The target is a uracil-DNA glycosylase-like domain-containing protein from Geobacteraceae.

Target sequence: MKWESYVRSSLKCDLCQGQNLLDAAAHPLFMEAAPNSTDILFIWEAPNKDDTCNPDKQHITVNPDTDPSGTFFHELFVEELGLEVSRHLFVTNSVLCLPRAKGNNNPVTATQMHCCSERLRSLIDLFAPRIVCPLGAKALRATALIEDHGFRRMGDAVNAERPYVWYDRLLFPLYHTSSRARNPFNGRPEERQRADWKQLRRLYDALDLKENPLGNQRMIL

Starting minibinder sequence: MSEEDEERAERKRRFAEQLIRVAEFLADEAAEGGEPEELVRAFRERLQAIRDSGDDADRSIRRLRPFFQAFHEARAAEREREREASEDDDDD

Predicted complex (target, then binder):
């Protein structure tokens, strides 16, 4: 109900049409199905070309087998966060549509991000995640368009004490899971990213710990 | 009250409860990370006062936001000093 309504309203959006912002193959991209848990929302930068163009996909895959960023994301999700992907995966992109090609890449622009900001806000309003995790600088900027949090650089956002109160949610910025983001020269090395995700798990546990004596409803029947 | 108003109020109450748990989480993380004991104690005392006040969700959220902001600013300054110290050591 909420999911179908969100998808339907997003398909009607035409703000980027006619502004030369999108790849010719672009269409709004979503998870294949409604999320089972909305506890933690991960915000990626933009749709990738394979998800957009491959007729066997046409949805956000975060592919653990063929996408190096997806492989590492799933590793962190399972090993450090310790949650079941099938039950807990809740992802979106800062922009719903594949950006216009520029050489071999499809870089998201500030203009497209501004145009799509209402769609990201709508998802967050409808599904009310407890924790919101922008992955990388572009996603961090997308969250600032909803409510400014004052961070301009990814390193500052991750190295300050997380989480932050943002948009009546908890913001927990993370580095992108790409190979480039793990570069020790100008990124965040894998062991530090693993510690980040362990901290995310500790936060998640802390949110549930005080409810536990009777936090799960007793099965009376 | 309307059904929408009740749902909004419940979301606010849940968020206020979550903020208190997050404040406890941050205090525990700061203590384990070696922050000055007086900073951690002052933060915990302020948090306890908020708990003891019996404030509604809106007031609790308003009182907690400045403490989160002050806390993360203090922690960011400490992390910057640690980063600078590490870089200086590496130069040797």
């Amino acid at each position: 109900m909420k999911w179908e309504s969100y998808v339907r309203s997003s398909l009607k959006c035409d703000l980027c049409q006619g502004q030369n912002l999108l790849d010719a193959a672009a269409h709004p991209l979503f998870m294949e199905a409604a999320p089972n848990s909305t506890d933690i929302l991960f915000i990626w930068e933009a749709p990738n070309k394979d998800d957009t163009c491959n007729p066997d996909k046409q949805h956000i895959t975060v592919n653990p087998d063929t996408d190096p960023s997806g492989t590492f994301f799933h590793e962190l999700f399972v090993e450090e966060l310790g949650l079941e992907v099938s039950r807990h995966l809740f992802v979106t992109n800062s922009v719903l549509c594949l950006p216009r090609a520029k050489g071999n890449n499809n870089p998201v622009t500030a203009t497209q991000m501004h145009c799509c900001s209402e769609r990201l806000r709508s998802l967050i309003d409808l599904f009310a995640p407890r924790i919101v995790c922008p992955l990388g600088a572009k996603a961090l900027r997308a969250t600032a368009l909803i409510e400014d949090h004052g961070f301009r650089r990814m390193g500052d956002a991750v190295n300050a004490e997380r989480p932050y109160v943002w948009y009546d949610r908890l913001l927990f910025p993370l580095y992108h899971t790409s190979s480039r983001a793990r570069n020790p020269f100008n990124g965040r090395p894998e062991e530090r990213q693993r510690a980040d995700w362990k901290q995310l798990r500790r936060l998640y546990d802390a949110l549930d710990l005080k409810e536990n004596p009777l936090g799960n409803q007793r099965m009376i029947l | 009250m309307s059904e929408e108003d009740e749902e909004r109020a419940e979301r606010k109450r849940r968020f206020a409860e979550q903020l208190i748990r997050v404040a406890e989480f941050l205090a525990d993380e700061a203590a384990e990370g070696g922050e000055p004991e007086e900073l951690v104690r002052a933060f915990r005392e302020r948090l306890q006062a908020i708990r003891d006040s019996g404030d509604d969700a809106d007031r609790s959220i308003r009182r907690l936001r400045p403490f989160f902001q002050a806390f993360h600013e203090a922690r960011a300054a400490e992390r910057e000093r640690e980063r600078e110290a590490s870089e200086d050591d590496d130069d040797d």

Every structure and binding outcome described here comes from computation rather than experiment.

The first mutant changes Q to L at position 18, in helix 1 of the binder, where the glutamine rests against target L207. Next to the starting design, which serves as the baseline, the Q18L mutant is predicted to bind the target about equally well. The leucine keeps that contact and also reaches target L170. Elsewhere, binder L26 and F71 lose touch with target E161, and binder R65 with target V165, so the added hydrophobic contact may be offset by these losses. The baseline is unchanged.

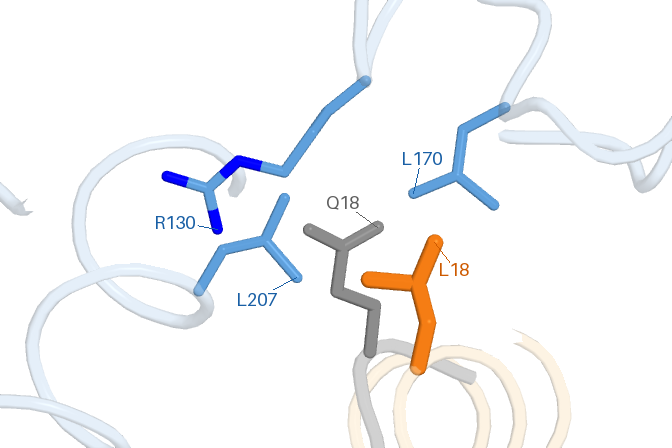
The Q to L substitution at binder position 18, with the old side chain in gray, the new one in orange, and target R130, L170 and L207 in blue. The close-ups each come from a single predicted structure, whose polar contacts are dashed; the text goes by what most predictions agree on, which may be fewer bonds.

The second mutant changes R to S at position 14, also in helix 1. The arginine forms a salt bridge with target E211 but lies near another positive charge, target R130. In summary, R14S is predicted to be a neutral change. The serine only grazes target R130, and binder L26 loses its contact with target E161. Removing an attraction and a repulsion together plausibly leaves little net effect. The substitution is not kept.

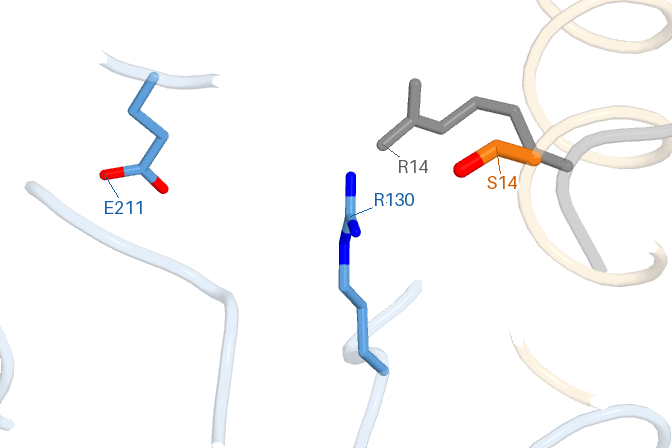
The R to S substitution at binder position 14, with target R130 and E211.

In helix 3, a mutant changes H to Q at position 72, where the histidine lies against target E161 and Y164. Bearing this substitution, the binder is predicted to bind the target far more strongly. The glutamine stays against target E161 and forms hydrogen bonds to the backbone of target E161 and P163. Its flexible amide probably reaches backbone groups in this loop that the rigid histidine ring cannot.

The binder also shifts on the target. Binder R11, Q18 and V22 gain contacts with target A128, R130 and L203, respectively, while binder R21 leaves target K210 and binder V22 and F25 leave target P163. This repositioning may contribute to the gain. The H72Q mutant becomes the baseline.

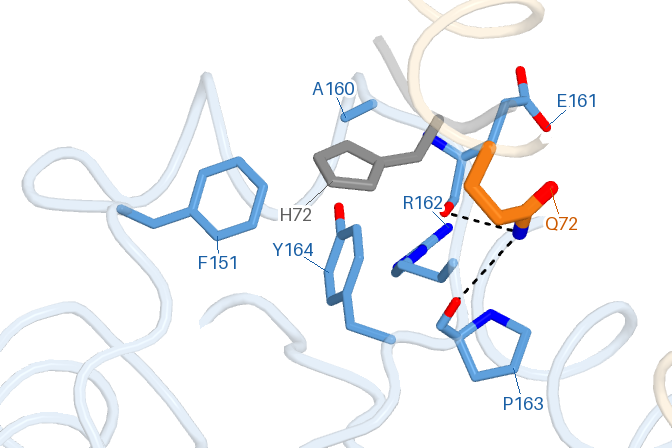
The H to Q substitution at binder position 72, with target F151 and the stretch from A160 to Y164.

The next mutant combines Q to L at position 18 with V to A at position 22, both in helix 1. In the baseline, binder Q18 hydrogen-bonds to the backbone of target R130 and touches target R130, L170 and L207, while binder V22 sits against target L170, L203 and L207. With both substitutions, the binder is expected to grip the target better.

The leucine keeps the glutamine's neighbors without the hydrogen bond, and the alanine touches only target L170. The binder moves again, bringing its R21 onto target L207 and its F25 onto target P163 and Q199. Binder R11 leaves target A128 and the like charge of target R169, and binder K12 loses a salt bridge with target D168. A smaller residue at position 22 may let the helix settle while L18 meets the target's leucines. Q18L alone was neutral, but on a different baseline, so neither substitution can take sole credit. Both are carried forward.

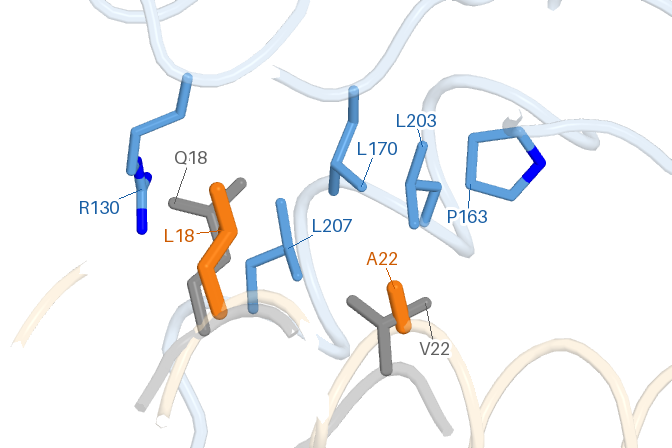
The Q to L and V to A substitutions at binder positions 18 and 22, with target R130, P163, L170, L203 and L207.

Another double mutant changes F to L at position 15 in helix 1 and R to K at position 65 in helix 3. The phenylalanine lies against target D168 and R169, and the arginine touches target V165 and forms a salt bridge with target D168. Next to the baseline, this mutant is predicted to bind about equally well. The lysine preserves the arginine's contacts. Binder L15 touches only target D168, but as the binder shifts, its L18 picks up target R169 and its Q72 stops packing against target E161. A conserved charge and a redistribution of packing may explain the even result. Neither substitution is kept.

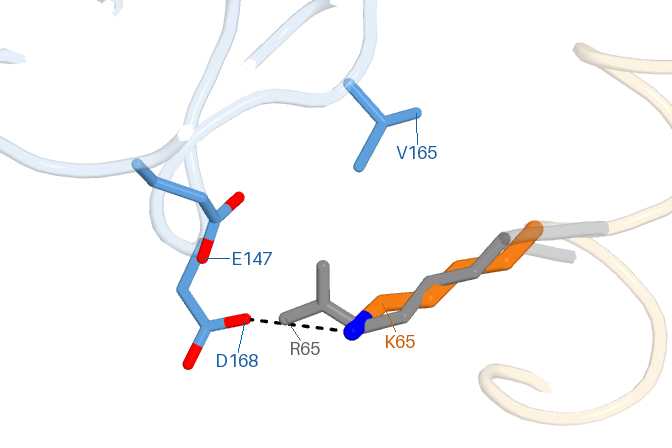
The R to K substitution at binder position 65, with target E147, V165 and D168.

The following mutant changes S to K at position 60, a helix 3 site with no consistent target contact. The predicted result for S60K is a neutral change. The lysine finds no lasting partner either, which is probably why its extra length and charge matter little. The baseline stands.

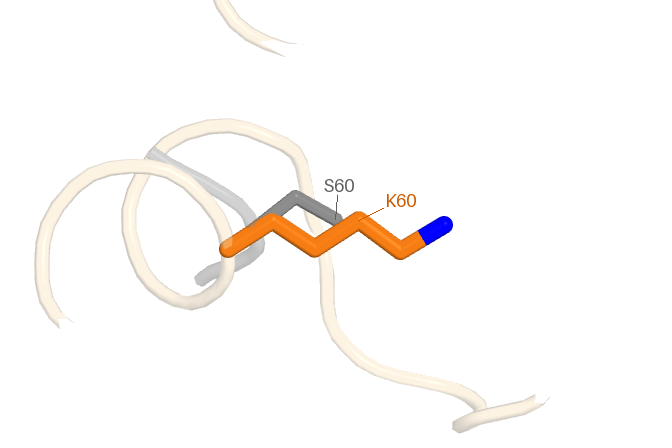
The S to K substitution at binder position 60, with no target residue close enough to be drawn.

Farther along helix 3, a mutant changes R to M at position 75. The arginine both lies against target E161 and forms a salt bridge with it. Bearing the methionine, the binder is predicted to bind more strongly. The new side chain keeps the packing and gives up the salt bridge. An exposed ion pair often contributes little, because both partners must shed water to form it, and methionine may cover the glutamate's carbon chain at lower cost. Target E161 also has a charged partner in binder R79 in this model. The substitution joins the baseline.

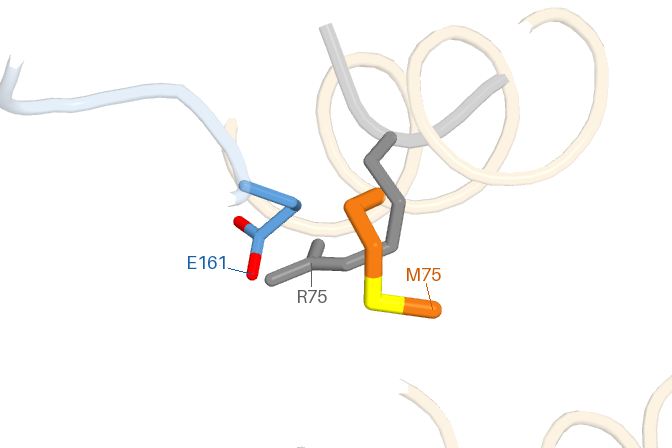
The R to M substitution at binder position 75, with target E161.

Back in helix 1, a mutant changes R to Y at position 21, where the arginine rests on target L207. With R21Y, the binder is expected to grip the target far worse. The tyrosine touches target K210 instead. Binder F25 loses target Q199, and binder F71 loses target E161. New contacts appear as well: binder E24 pairs with target K210, binder R65 touches target V165, and binder Q72 hydrogen-bonds to the backbone of target P163. The rigid ring may be unable to lie along target L207 as arginine does, although the contacts do not fully explain so large a drop. The baseline keeps R21.

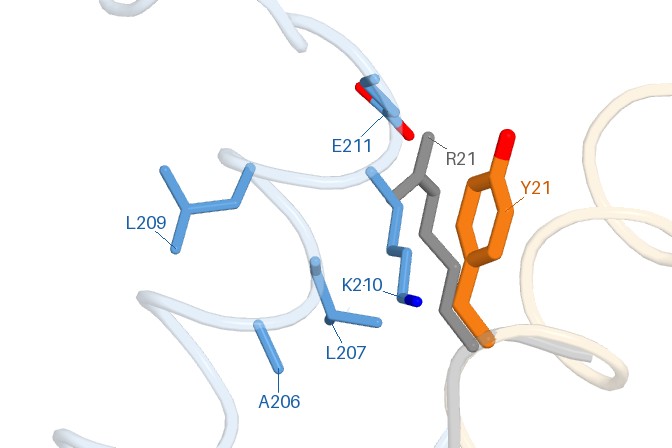
The R to Y substitution at binder position 21, with target A206, L207, L209, K210 and E211.

Near the binder's C terminus, a mutant changes D to H at position 91. This aspartate, at the end of helix 3, has no stable contact with the target. Compared with the baseline, the D91H mutant is predicted to bind about equally well. The histidine likewise stays out of the interface, so losing the negative charge appears unimportant. It is not carried forward.

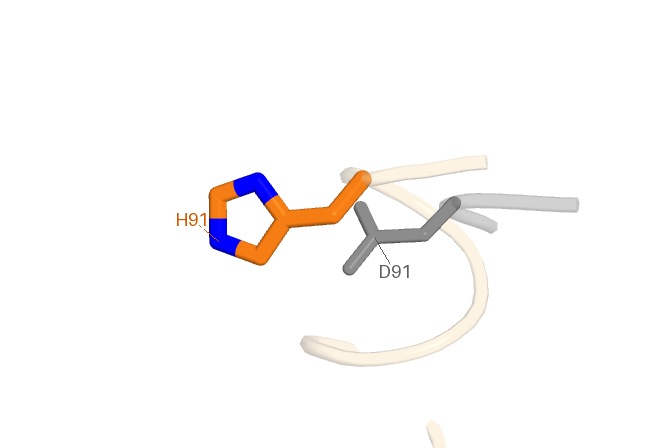
The D to H substitution at binder position 91, with no target residue near enough to show.

The next mutant changes R to K at position 11 in helix 1. In the current baseline, this arginine no longer makes a persistent target contact. In summary, R11K is computed to be neutral. Lysine retains the positive charge and also fails to engage the target, so the interface probably sees little difference. The arginine stays.

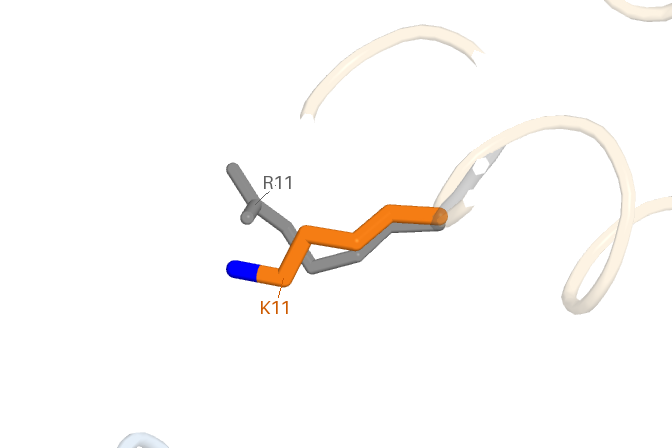
The R to K substitution at binder position 11, with no target residue within drawing range.

A further mutant pairs Q to A at position 48, in helix 2, with D to P at position 92, the binder's terminal residue. Neither original side chain reliably touches the target. Bearing these substitutions, the binder has essentially unchanged predicted binding strength. The new residues also lack regular target partners. Alanine suits a helix, and a proline at the very end of a chain has little structure to disrupt, which may explain the tolerance. The baseline is retained.

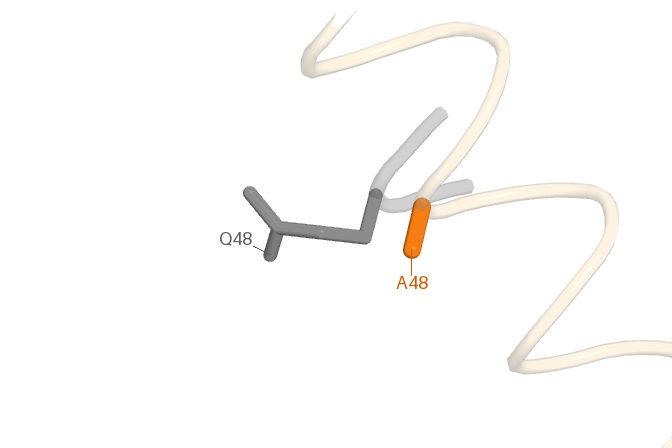
The Q to A substitution at binder position 48, with no target residue close enough to appear.

Another mutant changes K to A at position 12 in helix 1. This lysine paired with target D168 in an earlier baseline but now has no lasting contact. With K12A, the binder is expected to grip the target about the same. The alanine gains no partner, and the result suggests that the lysine is dispensable in the binder's present orientation. The substitution is not adopted.

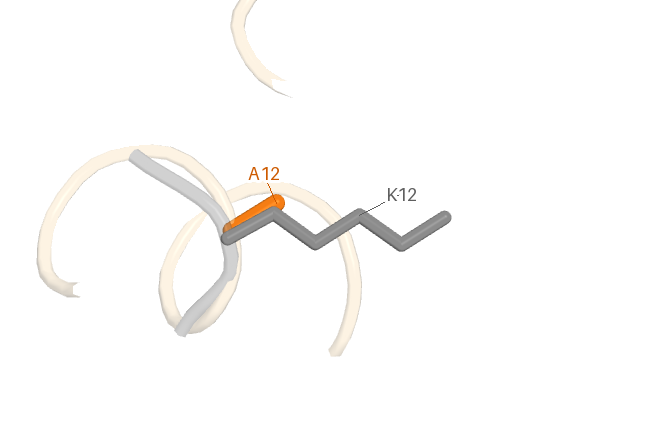
The K to A substitution at binder position 12, with no target residue near enough to be drawn.

Later in helix 1, a mutant changes D to N at position 28, where the aspartate makes no consistent target contact. Next to the baseline, the D28N mutant is predicted to bind about equally well. Asparagine, similar in size but uncharged, makes none either, suggesting that the negative charge is not needed here. The baseline remains as it was.

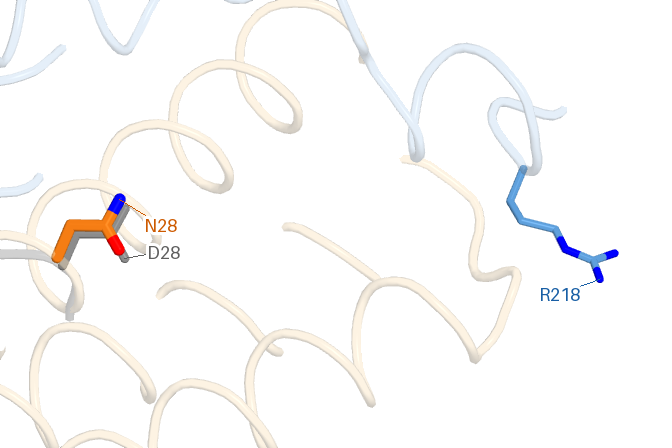
The D to N substitution at binder position 28, with target R218.

The following mutant changes L to F at position 18, where the leucine of helix 1 nestles against target R130, L170 and L207. Bearing the phenylalanine, the binder is predicted to bind far less strongly. The ring touches the same target residues, but the binder's placement shifts. Since both glutamine and leucine are accommodated here, a likely explanation is that the larger, rigid ring pushes the helix out of its preferred fit. Leucine is retained.

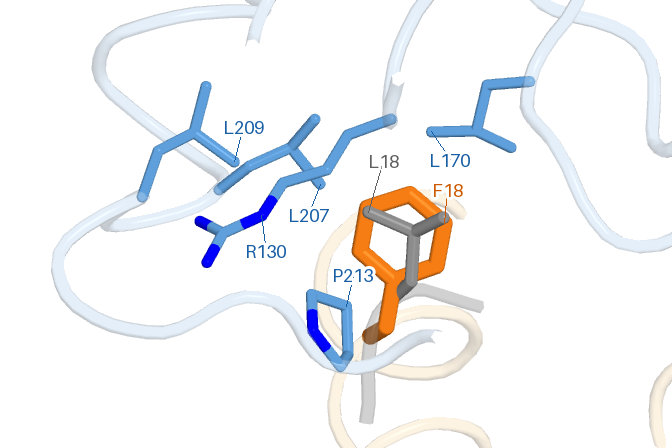
The L to F substitution at binder position 18, with target R130, L170, L207, L209 and P213.

Another helix 1 mutant changes D to E at position 28, again replacing the aspartate that has no regular target partner. The predicted result for D28E is a setback. The glutamate makes no stable contact, and binder F71 loses touch with target E161. That loss also occurred in the neutral Q18L mutant, so the contacts offer no clear explanation. The baseline keeps its aspartate.

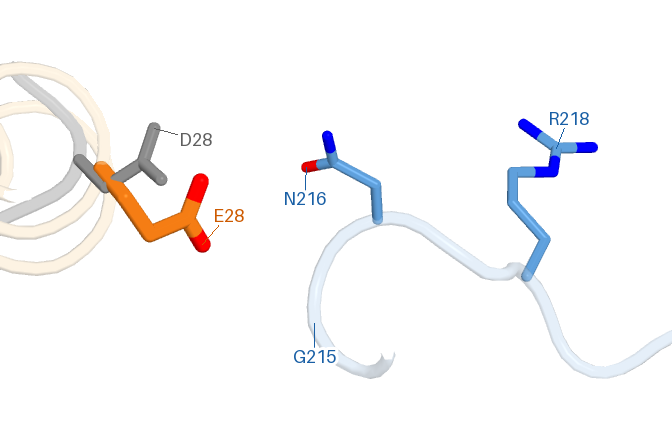
The D to E substitution at binder position 28, with target G215, N216 and R218.

The next mutant combines E to R at position 29 in helix 1 with R to K at position 65 in helix 3. Binder E29 hydrogen-bonds to target Q199 and forms a salt bridge with target R202, while binder R65 pairs with target D168. With these substitutions, the binder is expected to grip the target far worse.

Binder R29 hydrogen-bonds to and lies against target Q199, but its salt bridge is to target E161. Binder K65 keeps the pairing with target D168 and touches target V165. The binder shifts, so that its E32 takes over target R202, its F68 meets target P163, and its Q72 hydrogen-bonds to that proline's backbone. Meanwhile, binder F25, F71 and Q72 lose their packing against target Q199, E161 and Y164, respectively. Charge reversal beside target R202 is the likelier cause of the drop, since K65 was tolerated in an earlier double mutant, but no mutant isolates either substitution. Neither is kept.

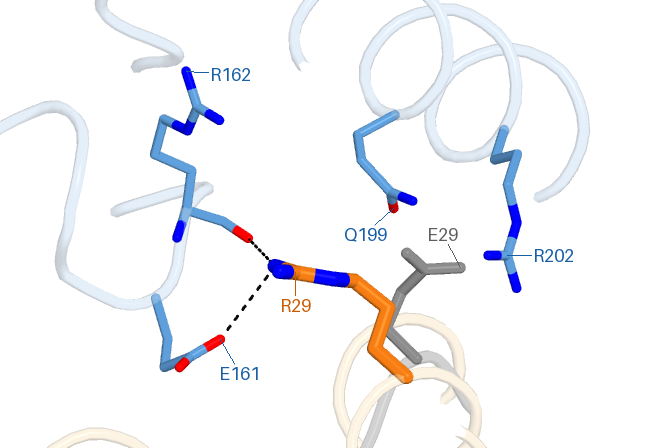
The E to R substitution at binder position 29, with target E161, R162, Q199 and R202.

The best design overall carries Q to L at position 18, V to A at position 22, H to Q at position 72 and R to M at position 75. It is predicted to bind far better than the starting design, and its interface is modelled with confidence.

Final sequence: MSEEDEERAERKRRFAELLIRAAEFLADEAAEGGEPEELVRAFRERLQAIRDSGDDADRSIRRLRPFFQAFQEAMAAEREREREASEDDDDD

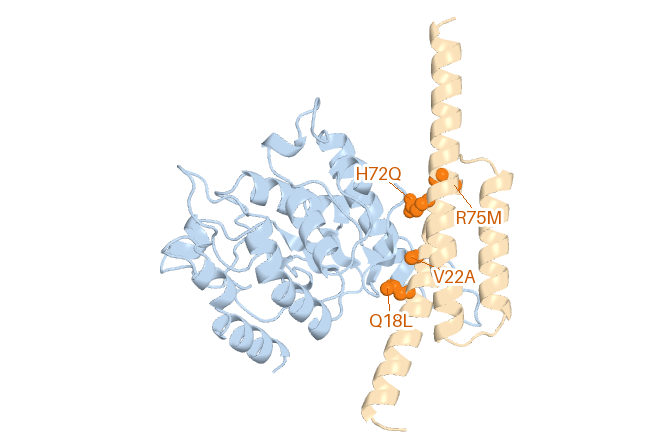
The whole final complex, with the target in pale blue, the binder in pale orange, and the side chains that differ from the start as orange spheres.

The predictions favor a binder that lays helix 1 across the target's hydrophobic patch of P163, V165, L170, L203 and L207. Leucine at binder position 18 together with a small alanine at 22 suits this surface, alongside binder L19, F25 and L26. At its edges, the favored design has a flexible arginine at position 21 against target L207 and an acidic residue at 29 facing target Q199 and R202.

On helix 3, the predictions favor glutamine at position 72, which hydrogen-bonds to the target backbone at E161, and methionine over arginine at 75 for packing against the same residue. Binder F68 covers target V165, binder F71 and R79 also engage target E161, and either arginine or lysine at 65 can pair with target D168.

The changes to avoid, by these predictions, are bulky aromatic rings at binder positions 18 and 21, glutamate at 28 and probably a positive charge at 29. The substitutions tried at binder positions 11, 12, 14, 48, 60, 91 and 92, at the margin of the interface or outside it, make little predicted difference.